Student: The target is a bacterial protein containing a putative restriction endonuclease domain: MSTPPKTFITPEQYLEHERKAEYKSEYYHGEVFAMSGVSRKHDLIAAQLHLLVGQHLRGKKCRWHTADMRVLVAPSGLYTYPDLSATCEEPQYADAHVDTLINPTLIVEITSPS

The starting antibody Fv is: VH: QVQLQQSDAELVKPGASVKISCKASGYTFTDYLIHWAKQKPEQGLEWIGYISPDDGITKYNEKFKGKATLTADKSSSTAYMQLNSLTSEDSAVYFCKRGELIHWGQGTTLTVSS VL: DIQMTQSPASLSVSVGETVTITCRASENVYNILAWYQQKQGKSPQLLVYATDSLADGVPSRFSGSGSGTQYSLKINSLQSEDFGSYYCQHNTRKSTTFGGGTRLEIK

Where do they meet?

Tutor: On target strands carrying E26, Y28 and E31 to A34, and loops carrying T7, F8, Y23, H29 and M35 to G37. Numbering runs sequentially along each chain; antibody residues are marked VH or VL, and all others are the target's. Every structure and verdict here comes from computation, with no affinity measured.

Student: The first trial changes VL Y to E at position 30 in CDR-L1. The tyrosine touches Y23, M35, S36 and G37, hydrogen bonding to G37's backbone. What happens?

Tutor: Predicted affinity is much higher, making this the best design so far. Glutamate keeps only Y23, while VL R93 gains a backbone hydrogen bond with A34. Shedding the ring may let the antibody settle differently.

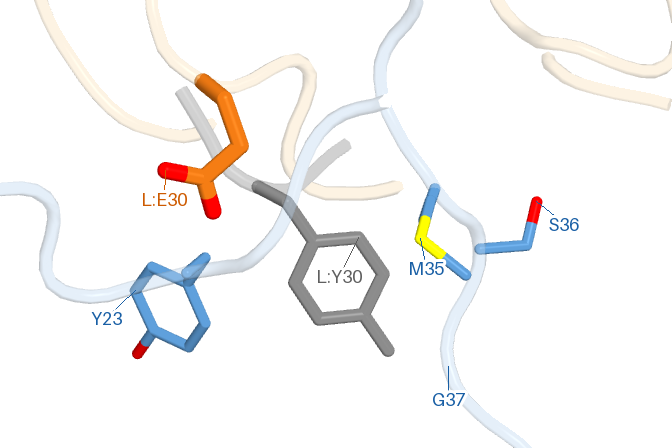
VL Y to E at position 30 near Y23, M35 and G37, with old side chains gray, new ones orange and target residues blue. Each close-up shows one of several predicted models, with close polar atoms joined by dashes; the description keeps to bonds found in a majority of the models.

Student: What about VH D to Y at position 54, against H29, with VL K to R at position 94, grazing S112 and S114?

Tutor: Predicted binding is weaker. Tyrosine still meets H29 and arginine hydrogen bonds to S36, but VH S52 loses Y28 and VH Y50 loses F33, suggesting CDR-H2 shifts.

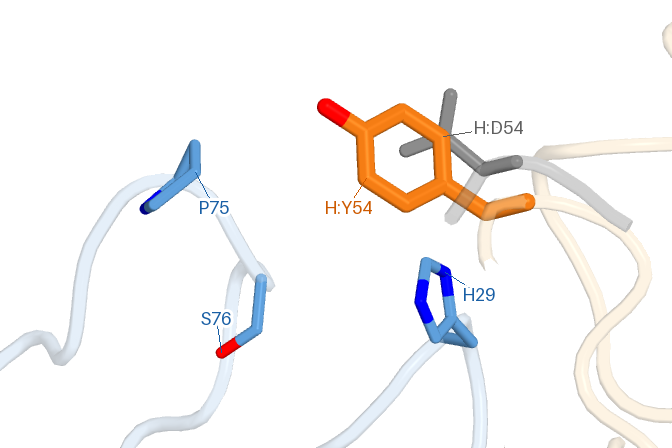
VH D to Y at position 54 near H29, P75 and S76.

Student: Next come VH E to D at position 100 and VL N to K at position 91, R to N at position 93 and K to R at position 94. VH E100 touches P5, T7 and F8; VL N91 meets E31, F33 and A34; VL R93 binds A34's backbone and forms salt bridges with E26 and E109; VL K94 grazes S112 and S114. The result?

Tutor: Predicted affinity is higher, and all four carry forward. VL K91 forms a salt bridge with E31, VL N93 hydrogen bonds to E26, and both keep their A34 backbone bonds. VH D100 retains P5 and T7; VL R94 has no steady partner. The new charge pair plausibly helps, though no mutation is isolated.

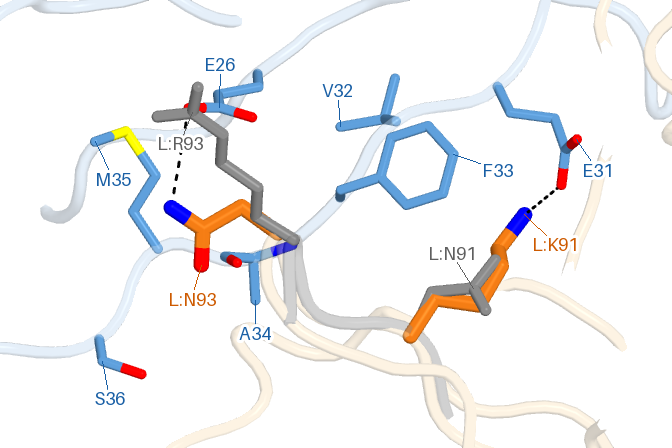
VL N to K at position 91 and R to N at position 93 near E26, E31 and A34.

Student: And VH D to Y at position 54, against H29, with VH L to G at position 101, brushing E31?

Tutor: Predicted binding is essentially unchanged, so neither is kept. Tyrosine stays on H29, glycine has no steady contact, and VH D100 rearranges its hydrogen bonding to T7.

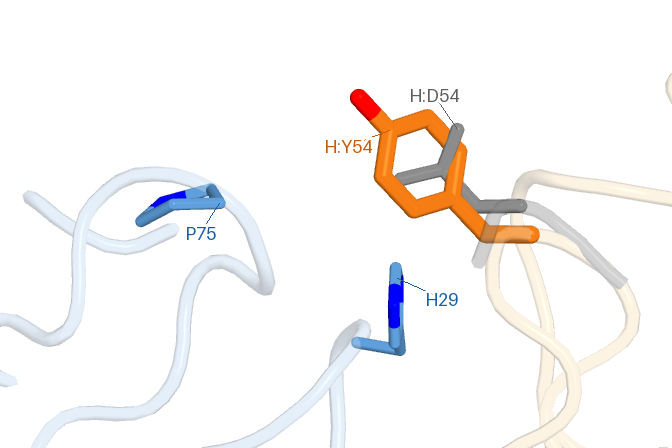
VH D to Y at position 54 near H29 and P75.

Student: How about VH L to N at position 33, resting on Y28 and H29, with VH R to Q at position 98, skimming P5?

Tutor: Predicted affinity is much lower, with no reliable binding geometry. Polar asparagine may be a poor substitute for leucine against those rings.

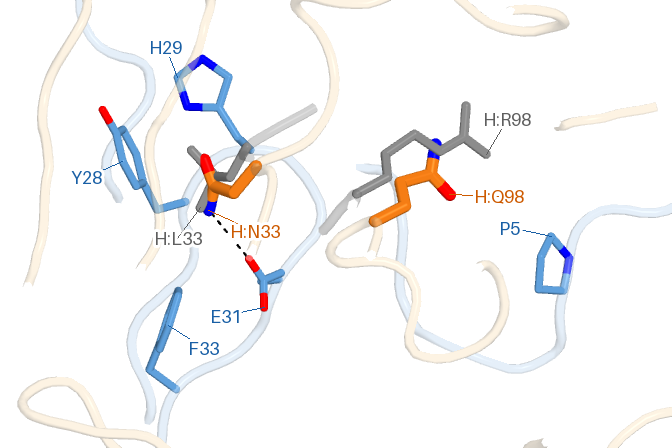
VH L to N at position 33 and R to Q at position 98 near P5, Y28 and H29.

Student: Now VH L to A at position 33 and D to A at position 55, plus VL N to I at position 28 and I to V at position 32. Respectively, the originals touch Y28 and H29, hydrogen bond to Y28, graze Y23 and A34, and cover V32 to A34. How does it fare?

Tutor: Predicted binding is far weaker. VL I28 rests on Y23, but both alanines make only glancing contact and VL V32 misses A34. The shorter side chains probably leave gaps.

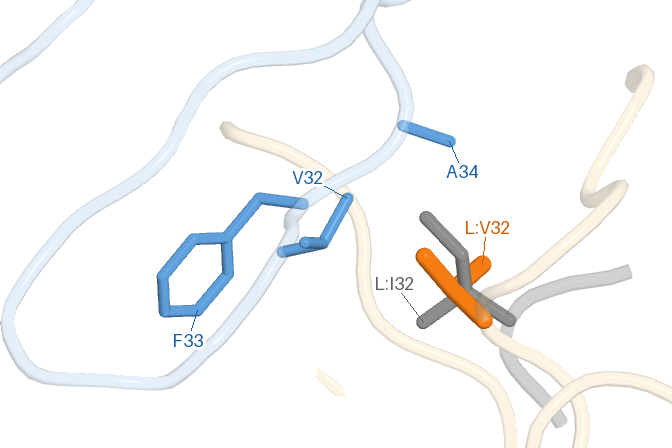
VL I to V at position 32 near V32, F33 and A34.

Student: What of VH Y to R at position 32, which lies against F8?

Tutor: That gives lower predicted affinity. Arginine still reaches F8, but VH D100 and VH I102 lose P5. An aromatic ring likely suits this nonpolar patch better.

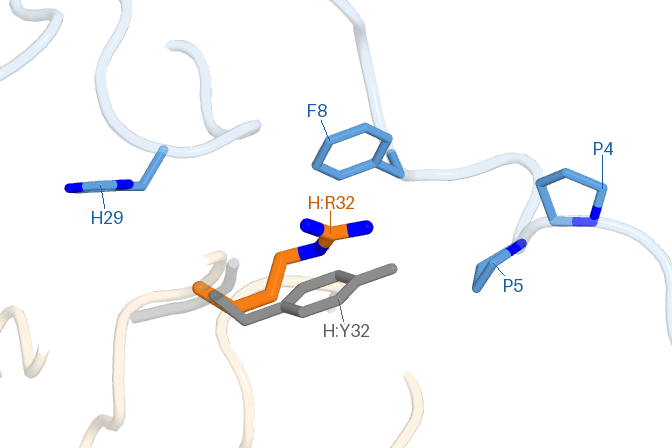
VH Y to R at position 32 near P5 and F8.

Student: Then VH L to Q at position 33 and I to T at position 57, with VL N to S at position 28 and T to I at position 92? VH L33 contacts Y28 and H29, VH I57 brushes Y28 and S76, VL N28 brushes Y23 and A34, and VL T92 touches A34.

Tutor: Predicted binding is much weaker, and the placement is uncertain. Losing VH L33's hydrophobic contact is again one suspect.

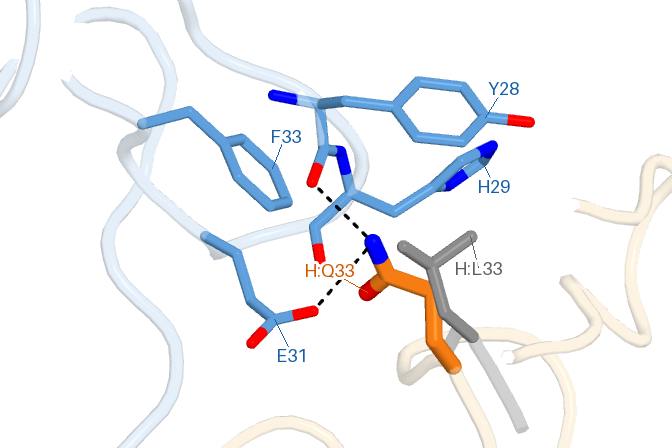
VH L to Q at position 33 near Y28 and H29.

Student: Consider VH L to N at position 33 and D to V at position 100, with VL T to A at position 92 and N to L at position 93. In order, the originals meet Y28 and H29; P5 and T7; A34; and E26, A34 and M35. What follows?

Tutor: Far lower predicted affinity, without a dependable structure. Besides the loss of VH L33, leucine's side chain cannot replace VL N93's hydrogen bond to E26, which may contribute.

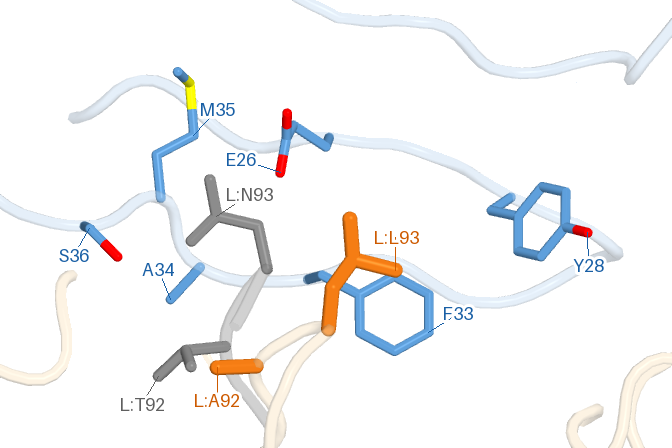
VL T to A at position 92 and N to L at position 93 near E26, A34 and M35.

Student: What about VL E to Y at position 30? The glutamate now touches Y23 and A34 and hydrogen bonds to M35's backbone.

Tutor: The reversal makes predicted binding much weaker. Tyrosine keeps Y23 and A34 but loses the hydrogen bond. Glutamate has now beaten it in two backgrounds, suggesting a slimmer polar group fits better.

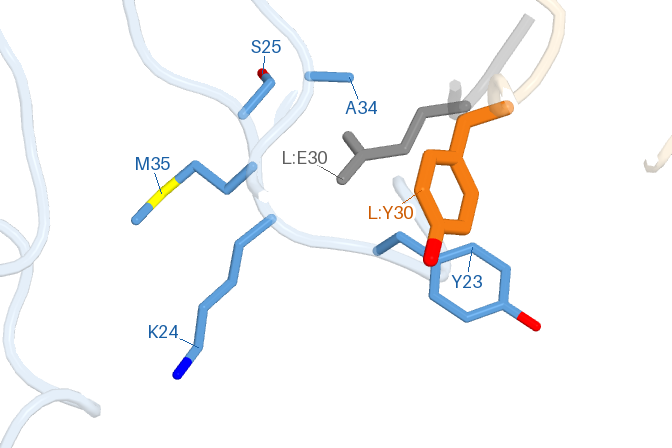
VL E to Y at position 30 near Y23, A34 and M35.

Student: Next, in VH: D to T at position 31, Y to N at position 32, H to R at position 35 and I to Y at position 102. VH D31 grazes F8 and H29, VH Y32 touches F8, VH H35 hydrogen bonds to E31, and VH I102 touches P5 and T7. The verdict?

Tutor: Predicted affinity is much lower, and no arrangement is trustworthy. Arginine could complement E31's charge but may be too long; the four effects cannot be separated.

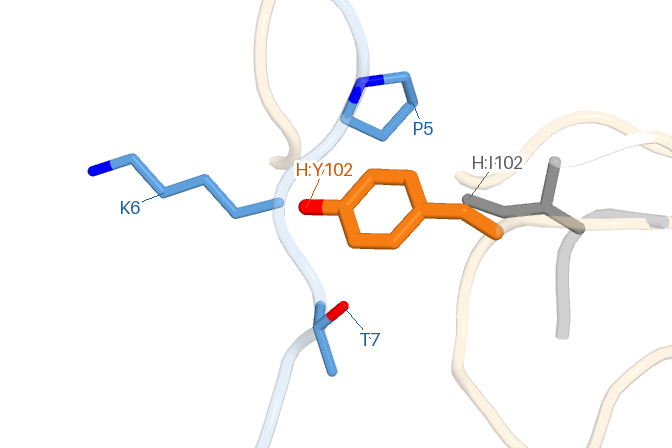
VH I to Y at position 102 near P5, K6 and T7.

Student: And VH Y to K at position 50, lying on Y28 and F33, with VH D to I at position 100, contacting P5 and T7?

Tutor: Far weaker predicted binding, with the docking unresolved. Charged lysine may sit badly against aromatic rings, and isoleucine makes the residue beside T7 nonpolar.

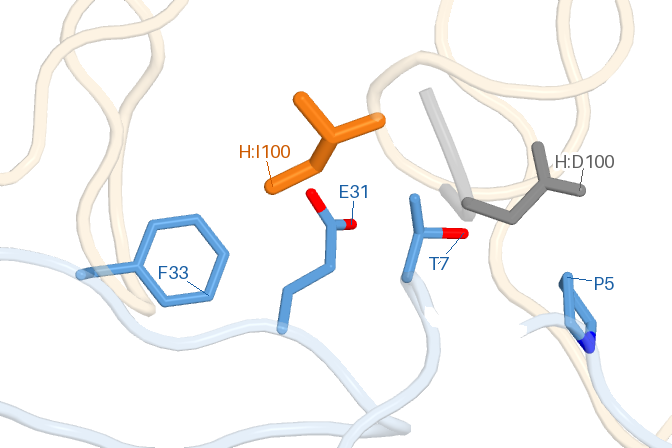
VH D to I at position 100 near P5 and T7, overlaid on the earlier pose.

Student: What about VH D to N at position 31, Y to M at position 32, Y to S at position 50 and G to Y at position 99? VH D31 skims F8 and H29, the tyrosines cover F8, Y28 and F33, and VH G99 skims E31.

Tutor: Predicted affinity is again much lower, and the complex is poorly defined. Removing two contacting rings and crowding a glycine's place could both hurt.

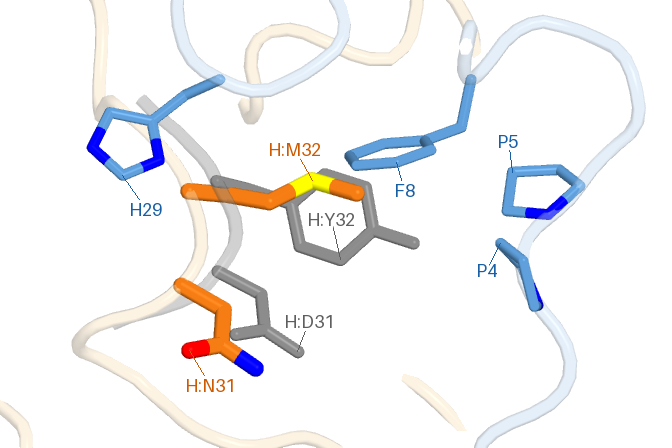
VH D to N at position 31 and Y to M at position 32 near F8 and H29, overlaid on the earlier pose.

Student: Now VH S to L at position 52, with VL E to W at position 30, I to M at position 32 and K to F at position 91. VH S52 hydrogen bonds to Y28 and H29, VL E30 to M35; VL I32 covers V32 to A34, and VL K91 pairs with E31. What happens?

Tutor: Predicted binding is far weaker, with no credible placement. Three polar contacts give way to bulky hydrophobic groups, probably sacrificing hydrogen bonds and the salt bridge.

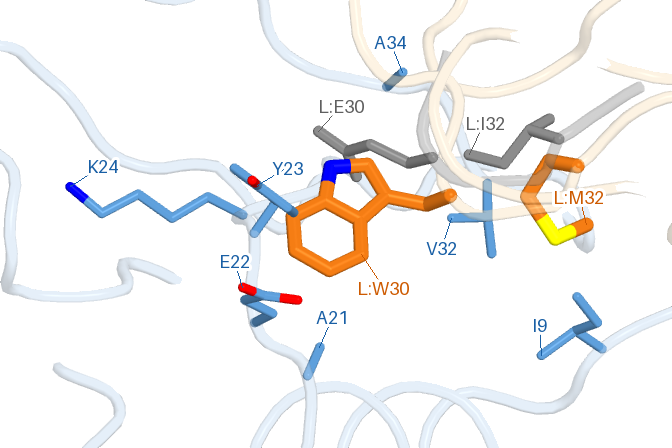
VL E to W at position 30 and I to M at position 32 near Y23, V32 and A34, overlaid on the earlier pose.

Student: How about VH T to S at position 30, brushing H29, with VH D to Y at position 55, hydrogen bonded to Y28?

Tutor: Much lower predicted affinity, and an uncertain structure. The serine is conservative, so replacing the small hydrogen-bond acceptor seems the likelier cause.

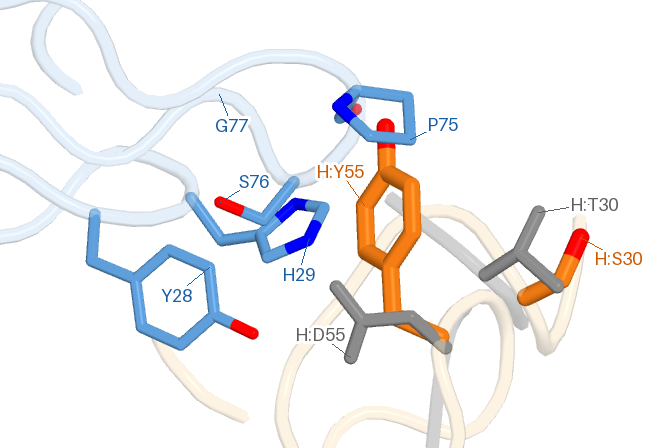
VH T to S at position 30 and D to Y at position 55 near Y28, H29 and S76, overlaid on the earlier pose.

Student: Then VH D to S at position 31 and I to V at position 57, with VL Y to L at position 49 and D to S at position 56? Framework residue VL Y49 touches T7; the others graze F8 and H29, Y28 and S76, and K6, respectively.

Tutor: Predicted binding is weaker. Leucine keeps T7, but VL S56 loses K6, VH D100 loses P5 and VH I102 loses T7, suggesting a looser hold on that loop.

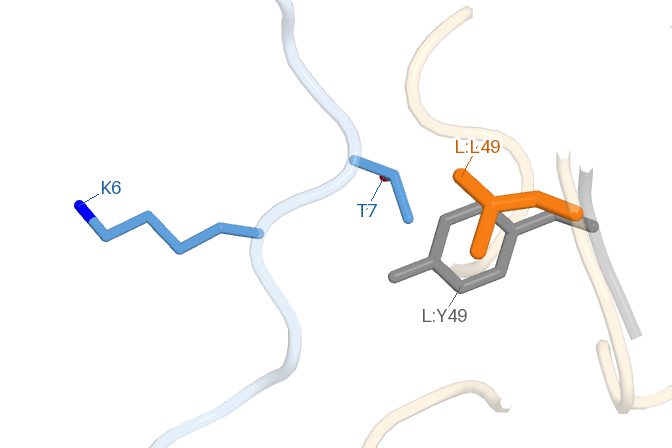
VL Y to L at position 49 near K6 and T7.

Student: What of VH L to G at position 101, brushing E31, with VL S to M at position 95, which has no steady contact?

Tutor: Predicted affinity is higher, making this the best design so far. Methionine only grazes F33 and glycine has no steady partner. VH D100 rearranges against T7, as it did with this glycine before, and VL Y49 gains K6. The benefit may be indirect; the contacts don't clearly explain it.

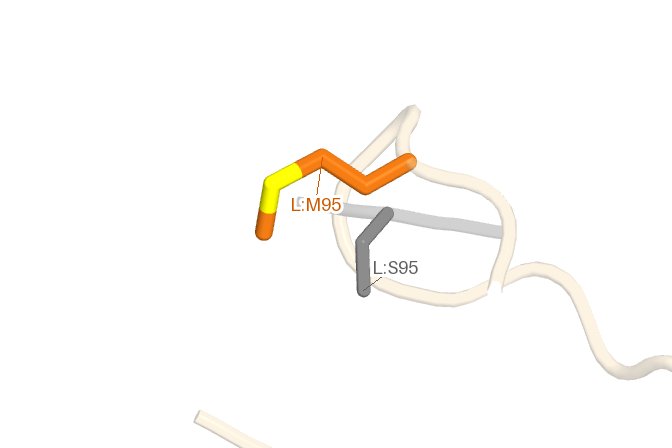
VL S to M at position 95, with no target residue close enough to draw.

Student: And VL I to L at position 32, covering V32 to A34, with VL K to Y at position 91, paired with E31?

Tutor: Predicted binding is much weaker, with no dependable geometry. Tyrosine cannot form the salt bridge, a likely cost, though leucine's different branching may matter too.

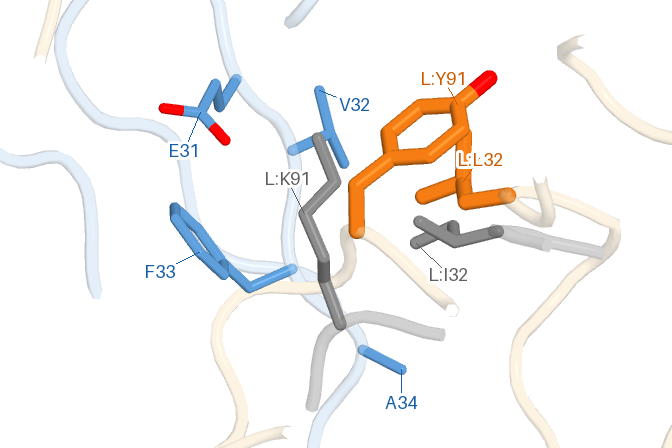
VL I to L at position 32 and K to Y at position 91 near E31, V32 and F33, overlaid on the earlier pose.

Student: Which design is best overall?

Tutor: The one carrying VH D100 and G101 with VL E30, K91, N93, R94 and M95. Its interface is confidently modelled, and its predicted affinity is far higher than the start's: VH: QVQLQQSDAELVKPGASVKISCKASGYTFTDYLIHWAKQKPEQGLEWIGYISPDDGITKYNEKFKGKATLTADKSSSTAYMQLNSLTSEDSAVYFCKRGDGIHWGQGTTLTVSS VL: DIQMTQSPASLSVSVGETVTITCRASENVENILAWYQQKQGKSPQLLVYATDSLADGVPSRFSGSGSGTQYSLKINSLQSEDFGSYYCQHKTNRMTTFGGGTRLEIK

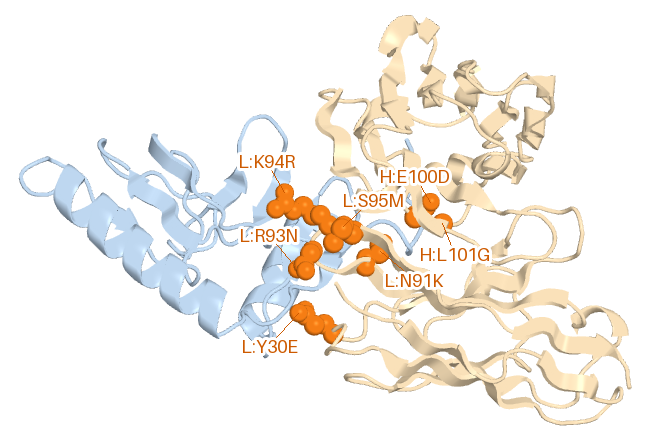
The final complex, with the target pale blue, the antibody pale orange and mutated side chains as orange spheres.

Student: So what does this target want?

Tutor: The predictions favor positive charge facing its glutamates: VL K91 at E31, and VL R94, which in the final model pairs with E26 and E109. They favor hydrophobic or aromatic cover from VH L33 and VH Y50 at Y28, VH Y32 at F8, VH I102 at P5 and T7, and VL I32 along V32 to A34. Hydrogen bonds come from VL E30 to M35, VH H35 to E31, VH S52 to H29, VH D55 to Y28, VH D100 to T7, and the backbones of VL K91 and VL N93 to A34.

The clearest things to avoid are tyrosine at VL position 30 and arginine at VH position 32, each tested alone. Small or polar replacements for VH L33, and rings replacing VL K91 or VH D55, also look unfavorable, though they always came with other mutations.